The target is a DUF4286 domain-containing protein from Bacteroidota.

Target sequence: MIIYNVTVNVDNDIAEDWVQWMKTKHIPDVMNTGKFEDFKFCKILTAQQDETGQTFAIQYFCKDLDTLNDYQQNDAPALQQEHTERYGNKAAAFRTLLEEV

Starting nanobody, numbered sequentially along its chain: QVQLVESGGGLVQAGGSLRLSCAASGFTVSDYAMGWYRQAPGKQRELVAAIVGKDFTLYGDSVKGRFTISRGNAKNTVYLQMNSLSVEDTAVYYCARGRDGQSVSDGEEEYDYWGQGTQVTVSS

Co-folded model of the target and the binder:
Amino acid sequence: MIIYNVTVNVDNDIAEDWVQWMKTKHIPDVMNTGKFEDFKFCKILTAQQDETGQTFAIQYFCKDLDTLNDYQQNDAPALQQEHTERYGNKAAAFRTLLEEV
Amino acid sequence: QVQLVESGGGLVQAGGSLRLSCAASGFTVSDYAMGWYRQAPGKQRELVAAIVGKDFTLYGDSVKGRFTISRGNAKNTVYLQMNSLSVEDTAVYYCARGRDGQSVSDGEEEYDYWGQGTQVTVSS
């Protein structure tokens, strides 16, 4: 199982709106691509060095790298554009690929 | 033309500090995700720190709390302040630019420009 881990730092003034939008729109749209088996959406409780906003992790569970590559090529651009158009520089993302051991 | 030039490396005693600089030309550092990677002899290149978006910073587990990444926008430069250095920090340190200003990954392929590196050597 491949885990597509997305860590997002959001400005305090948009964090409540961003969480609601993620839960009701963006995460459902990602899941509706059919490329992921499950997800977890968590707030990171340990403050990072020099953190000025709120940090969250979204983990999407994917069966293999070929399926994830298909998502990245065919689905992700539009989904990421929608996020960027809504939140601009008030959100910053760091993506990590993990494999269950 | 995009260029990244690292400086500030050298020999330092364990417990000491160094500040690395990455002077950028051909783009504005605040518009891109920026990262520091390092490669010790015989090891894979690893992410040390990244700065993404306005001021979101991330650190590798082995350097968290000791190293600080920052941008100096007036000088178009990215810095890595390294404190409490140990022999395990001995490596060539590379500055890299991400493809996107609002996101980046830990994969080396997500960075489109790299500096030539600066050697850091920590003696015991």
């Amino acid at each position: 199982m491949i885990i597509y881990n997305v860590t997002v730092n959001v400005d305090n003034d948009i964090a409540e709106d961003w969480v609601q939008w993620m839960k009701t729109k963006h995460i459902p749209d990602v899941m509706n691509t059919g490329k992921f088996e499950d997800f977890k959406f968590c707030k990171i409780l340990t403050a990072q060095q020099d953190e000025t906003g709120q940090t969250f992790a979204i983990q999407y569970f994917c069966k293999d790298l070929d399926t994830l590559n298909d998502y990245q090529q065919n689905d992700a651009p539009a989904l990421q554009q929608e996020h960027t158009e809504r939140y601009g520089n008030k959100a910053a993302a760091f993506r990590t690929l993990l494999e269950e051991v | 033309q995009v260029q990244l030039v690292e400086s500030g490396g050298g020999l330092v005693q364990a417990g000491g500090s160094l500040r690395l600089s990455c002077a950028a030309s051909g783009f504005t550092v605040s518009d891109y995700a920026m990262g520091w990677y390092r490669q010790a002899p015989g090891k894979q290149r690893e992410l040390v720190a990244a700065i993404v978006g306005k001021d979101f910073t991330l650190y590798g587990d082995s350097v968290k709390g000791r190293f600080t990444i920052s941008r100096g926008n007036a000088k178009n430069t990215v810095y890595l302040q390294m404190n409490s250095l140990s022999v395990e920090d001995t490596a060539v340190y590379y500055c890299a630019r991400g493809r996107d200003g609002q996101s980046v990954s830990d994969g080396e392929e997500e960075y489109d420009y790299w500096g030539q590196g600066t050697q850091v050597t920590v003696s015991s």

Every structure and effect described here is computed, not measured.

The first mutant, F56T in CDR2, is a poorer predicted binder than the starting baseline. The binder's Phe56 lies against Thr7, Asn9, Thr55 and Ala92 on the target's strands. Threonine yields no reliable model of the complex, probably because its short side chain cannot cover the same surface.

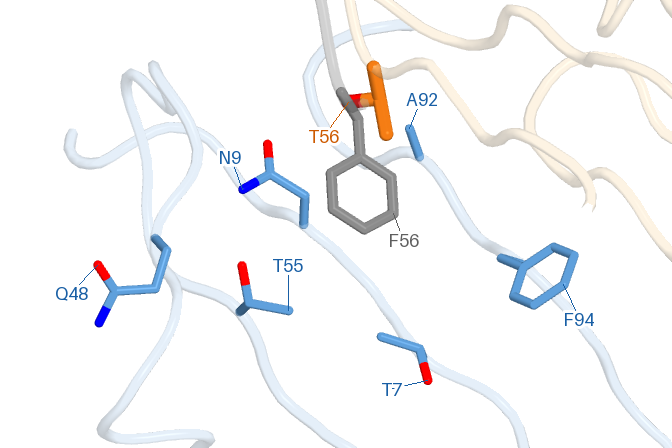
F56T, with the old side chain in gray, the new in orange, and target residues including Thr7, Asn9 and Ala92 in blue. Here and below, any dashes link polar atoms that lie close in one sampled model; the discussion ignores those that don't recur across predictions.

Swapping V104I and D106R together in CDR3 is expected to give a weaker binder. Both original residues touch target Phe94 and hydrogen-bond backbone to backbone with its strand, Val104 at Ala93 and Arg95, and Asp106 at Arg95. The mutant's placement is uncertain. Added bulk, or a positive charge near target Arg95, could disturb this pairing.

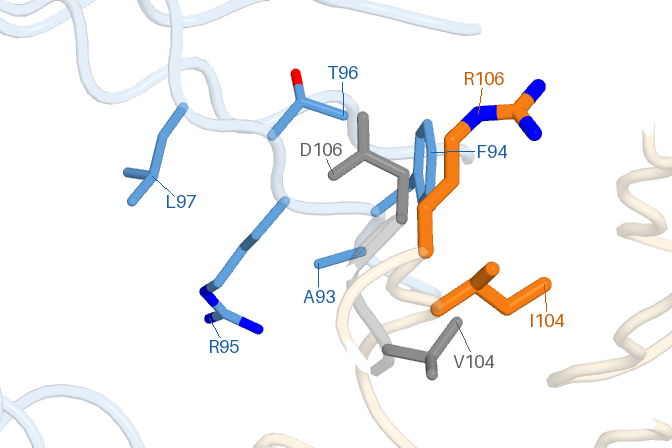
V104I and D106R beside target Ala93 through Leu97.

The CDR2 pair F56H and T57Q also makes a poorer predicted binder. Histidine offers the target's strands a smaller, more polar ring, while glutamine may not reproduce Thr57's hydrogen bond to the backbone of target Gln49. With no dependable structure, either explanation remains possible.

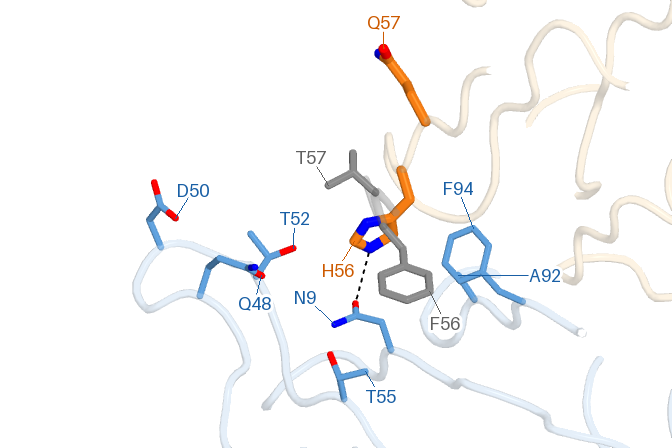
F56H and T57Q near target Asn9, Gln48, Thr55 and Ala92.

With F56L and L58R, both in CDR2, the nanobody is expected to be a weaker binder. Leucine keeps position 56 hydrophobic but gives up the flat ring, and arginine puts a charge where Leu58 meets target Phe94. Either could spoil the packing, though the new contacts are unresolved.

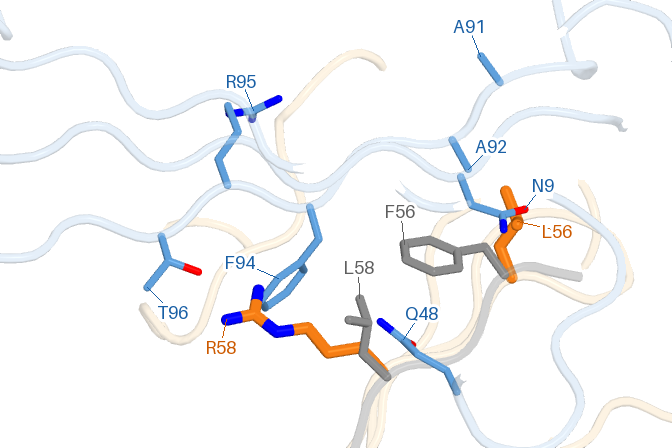
F56L and L58R laid onto the baseline's pose, near target Asn9, Ala92 and Phe94.

Combining V52I and G53V in CDR2 produces a poorer predicted binder. Val52 rests on target Ala92, which Gly53 only grazes. Both swaps add bulk, and losing glycine restricts the backbone, so the loop may no longer fit. No trustworthy pose is available to check this.

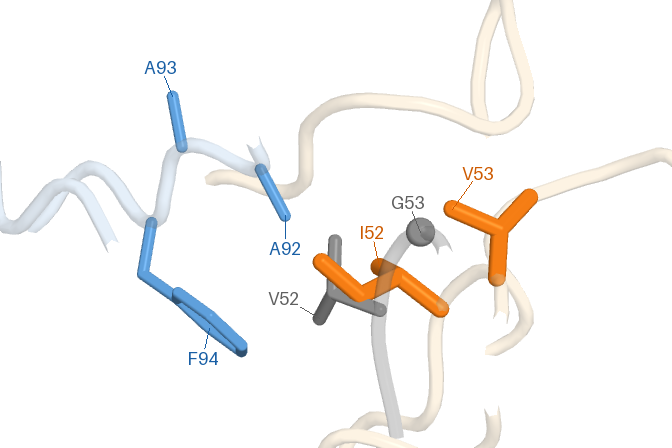
V52I and G53V with target Ala92, Ala93 and Phe94.

S105A, in CDR3, is a better predicted binder and becomes the baseline. Alanine sits against target Arg95 just as serine does. Elsewhere, binder Phe56 loses contact with target Thr7, and binder Glu110 loses its salt bridge to Arg95. The contacts do not explain the gain, but the serine hydroxyl appears dispensable.

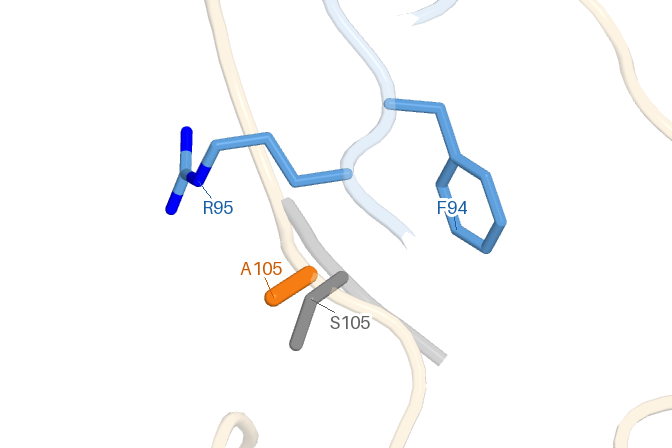
S105A beside target Phe94 and Arg95.

On this Ala105 baseline, F56N is expected to be a much weaker binder. The ring it removes still covers target Asn9, Thr55 and Ala92. Asparagine could in principle hydrogen-bond to the polar members of that patch, yet no convincing complex emerges, suggesting that broad packing matters more.

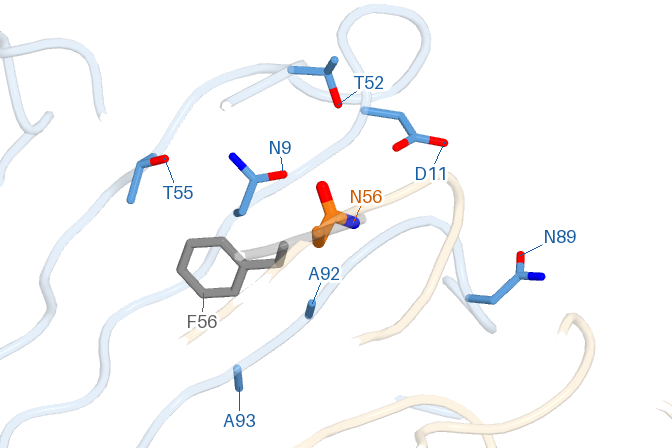
F56N among target Asn9, Asp11, Thr55 and Ala92.

The CDR3 swap V104L gives a far poorer predicted binder. Valine branches close to the backbone and favors the extended shape needed to pair with target Ala93 and Arg95. Leucine, whose contacts are uncertain, branches farther out and may support that shape less well or crowd target Phe94.

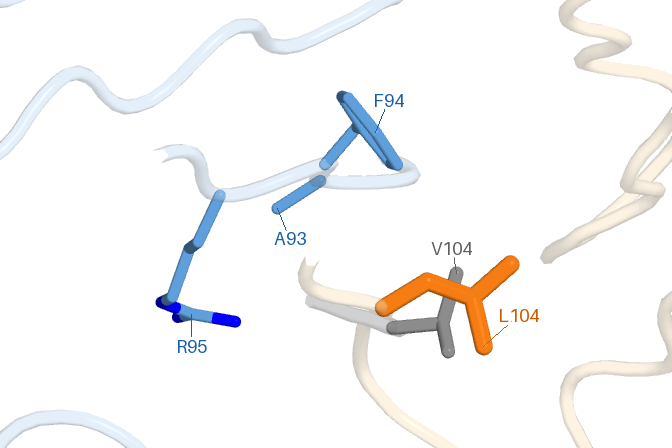
V104L against target Ala93, Phe94 and Arg95.

One position along, A105I is expected to make a much weaker binder. Alanine presents only a methyl group to target Arg95, and the isoleucine mutant cannot be placed reliably. There may be little room for a large side chain while its neighbors pair with the target's backbone.

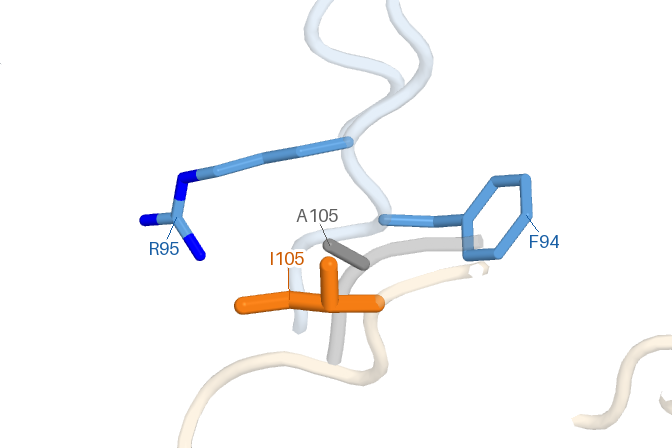
A105I next to target Phe94 and Arg95.

F56T, now in the presence of Ala105, is a far poorer predicted binder than the baseline. Removing the ring from target Asn9, Thr55 and Ala92 again leaves the complex ill defined. The improvement in CDR3 apparently cannot replace this CDR2 packing.

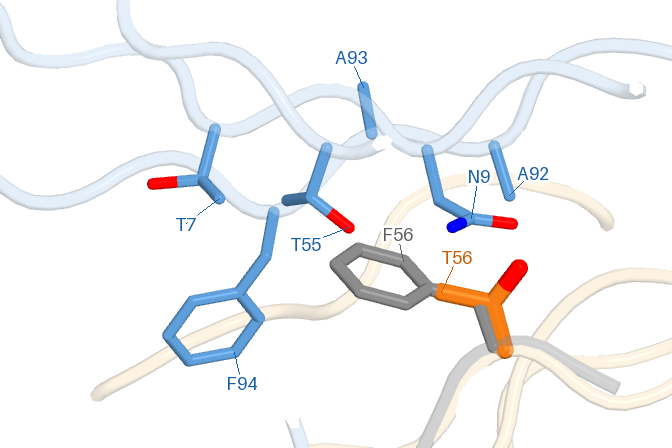
F56T overlaid on the baseline's pose, with target Thr7, Asn9, Thr55 and Ala92.

A mutant carrying G53P in CDR2 and S103T in CDR3 is expected to be a much weaker binder. Proline constrains the backbone where glycine skims target Ala92. Ser103 touches target Ala93 and hydrogen-bonds to Arg95, and threonine keeps the hydroxyl but adds a methyl that might misalign it. The new geometry is unsettled, and neither swap can be blamed alone.

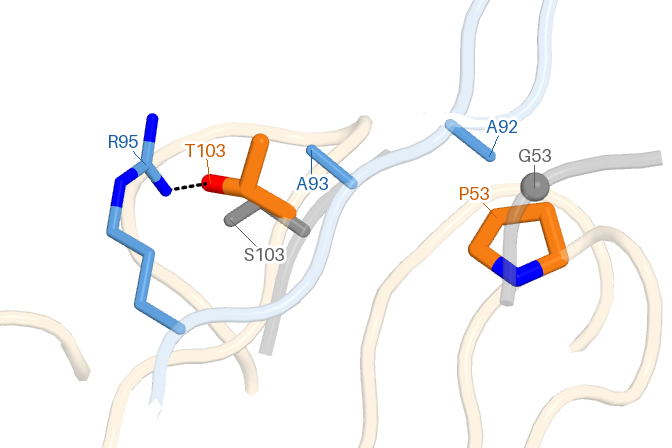
G53P and S103T with target Ala92, Ala93 and Arg95.

S103D by itself makes a far poorer predicted binder. Aspartate might seem able to turn serine's hydrogen bond with target Arg95 into a salt bridge, but no credible pose supports this. Perhaps the spot beside target Ala93 is too confined for a carboxylate, which is costly to strip of water.

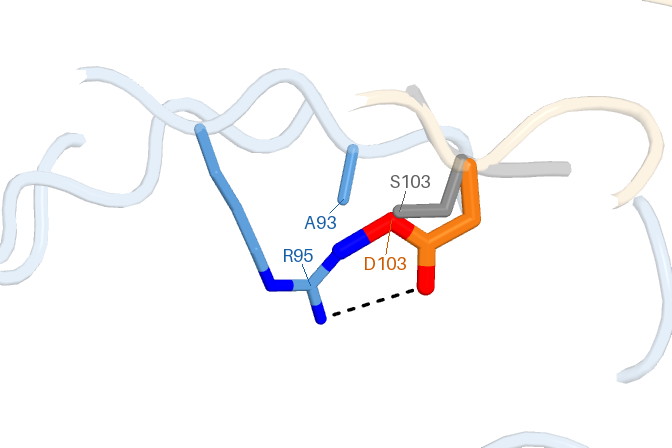
S103D near target Ala93 and Arg95.

Back in CDR2, V52D is expected to be a much weaker binder. Valine makes a nonpolar contact with target Ala92, whose methyl group offers nothing to balance a charge. That mismatch is a likely cause, although the aspartate's position is unclear.

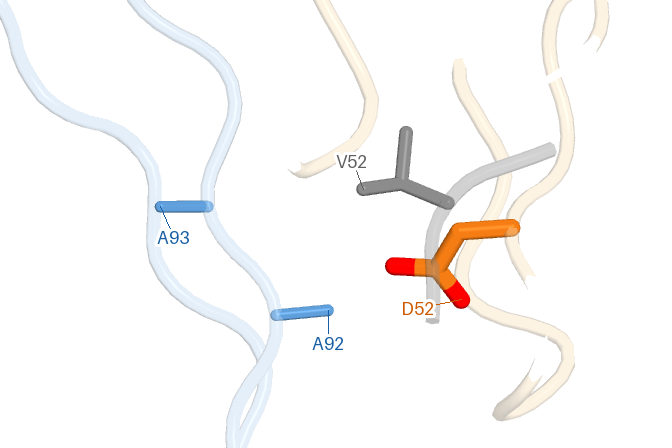
V52D superimposed on the baseline's pose, beside target Ala92 and Ala93.

A far poorer predicted binder results from F56I. Isoleucine is strongly hydrophobic, yet gives no well-defined replacement for the packing on target Asn9, Thr55 and Ala92. This suggests that phenylalanine's reach and flat shape matter beyond its hydrophobicity.

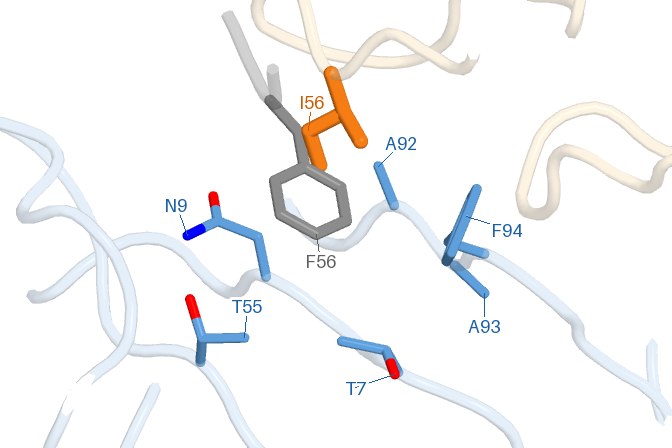
F56I facing target Thr7, Asn9, Thr55 and Ala92.

L58M, in CDR2, is expected to be a stronger binder, and joins Ala105 in the baseline. Both leucine and methionine lie against target Phe94, but the flexible, unbranched methionine may fit the ring better. Binder Phe56 also gains contact with target Thr7 and Ala93, and binder Gln102 adds a hydrogen bond to the backbone of target Ala91.

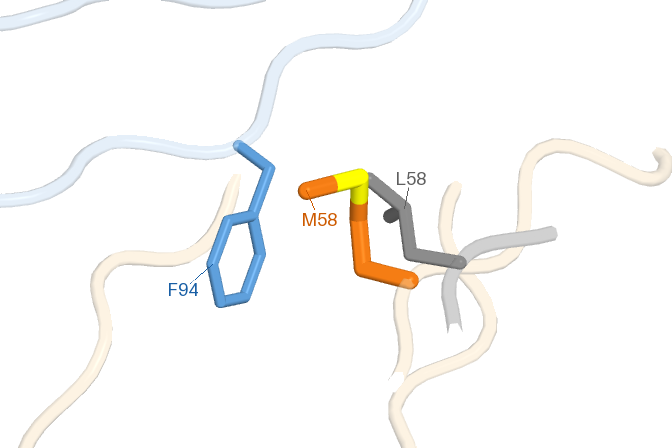
L58M against target Phe94.

Together, G53D and D106R make a far poorer predicted binder than this baseline. One places a charge where glycine brushes target Ala92, and the other reverses the charge of a residue paired with target Arg95. The complex is not reliably modelled. Repulsion from Arg95 would fit both mutants containing D106R, but neither isolates it.

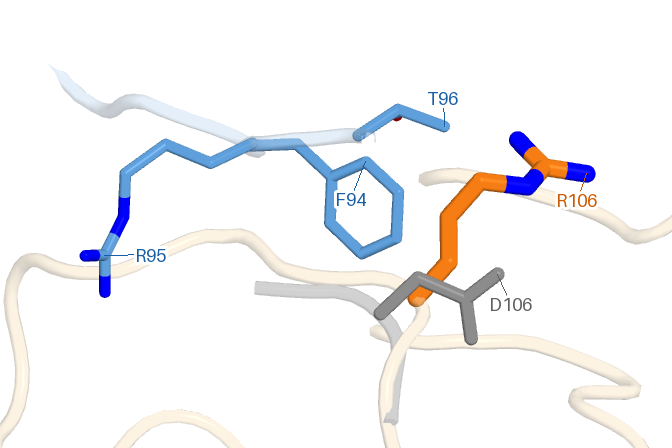
D106R laid onto the baseline's pose, with target Phe94, Arg95 and Thr96.

The CDR3 swaps A105S and D106V are expected to yield a much weaker binder. Val106 keeps the backbone bond to target Arg95 and the contact with Phe94, and also reaches Thr96. Ser105 scarcely meets Arg95, while binder Ser103 gains packing on target Ala93. However, the Phe56 and Gln102 contacts that arrived with Met58 disappear. Those losses, the return of serine or the missing negative charge near Arg95 could each contribute.

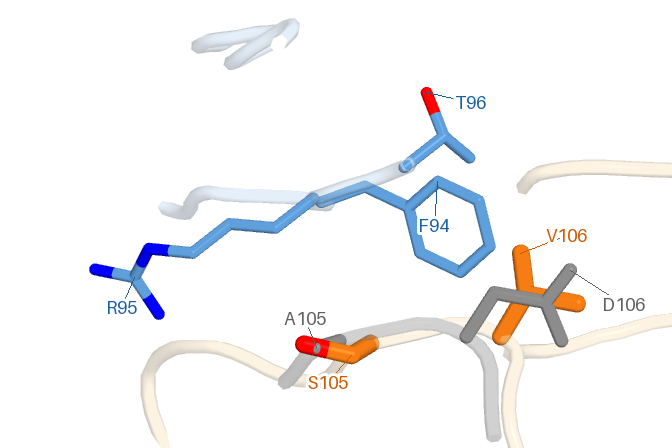
A105S and D106V along target Phe94, Arg95 and Thr96.

Pairing V52I in CDR2 with A105G in CDR3 gives a better predicted binder, and both swaps are kept. Ile52 retains the contact with target Ala92 and extends to Phe94, while Gly105 only grazes Phe94 and Arg95. Binder Lys54, Ser103 and Asp106 gain packing on target Asn89, Ala93 and Thr96, respectively. Meanwhile, Phe56 leaves target Thr55, and Gln102 loses its bond to target Ala91. Neither swap earns the credit alone, though the earlier setback with V52I may have come from its partner, G53V.

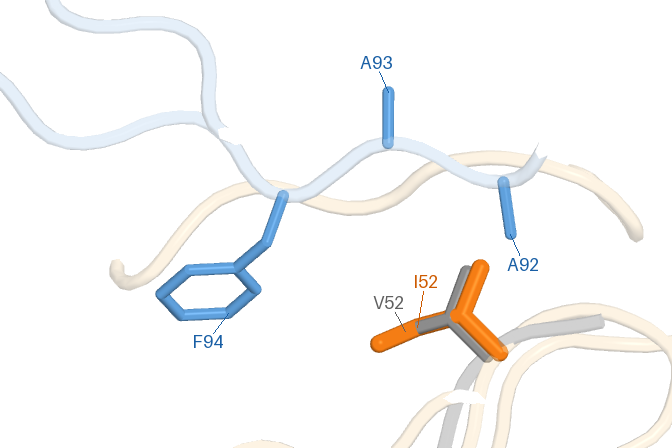
V52I beside target Ala92, Ala93 and Phe94.

The best design overall carries V52I, L58M and S105G relative to the start, and is expected to be a much stronger binder, with a confidently modelled interface.

Final sequence: QVQLVESGGGLVQAGGSLRLSCAASGFTVSDYAMGWYRQAPGKQRELVAAIIGKDFTMYGDSVKGRFTISRGNAKNTVYLQMNSLSVEDTAVYYCARGRDGQSVGDGEEEYDYWGQGTQVTVSS

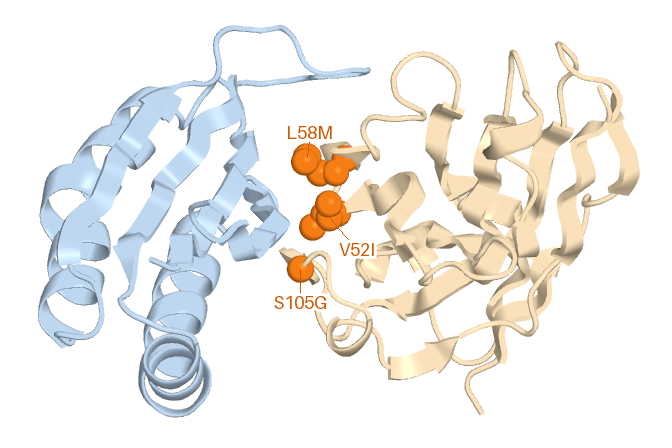
The final complex, with the target in pale blue, the binder in pale orange, and side chains that differ from the start as orange spheres.

The predictions favor a binder that pairs CDR3 with the target strand from Ala93 to Arg95 and covers target Ala92 and Phe94 with nonpolar side chains. In CDR2, that means phenylalanine at 56, methionine over leucine at 58, and isoleucine or valine at 52, with glycine retained at 53, although it is only ever changed alongside another swap. In CDR3, it means serine at 103, valine at 104, a tiny residue at 105 and probably aspartate at 106. Polar contacts surround this core, including salt bridges from binder Lys54 and Glu110 to target Asp11 and Arg95, respectively, whose importance is untested.

The predictions disfavor replacing Phe56, putting aspartate at 52 or 103, and adding bulk at 104 or 105. Arginine at 58 or 106 also looks unpromising, on the less certain evidence of paired swaps.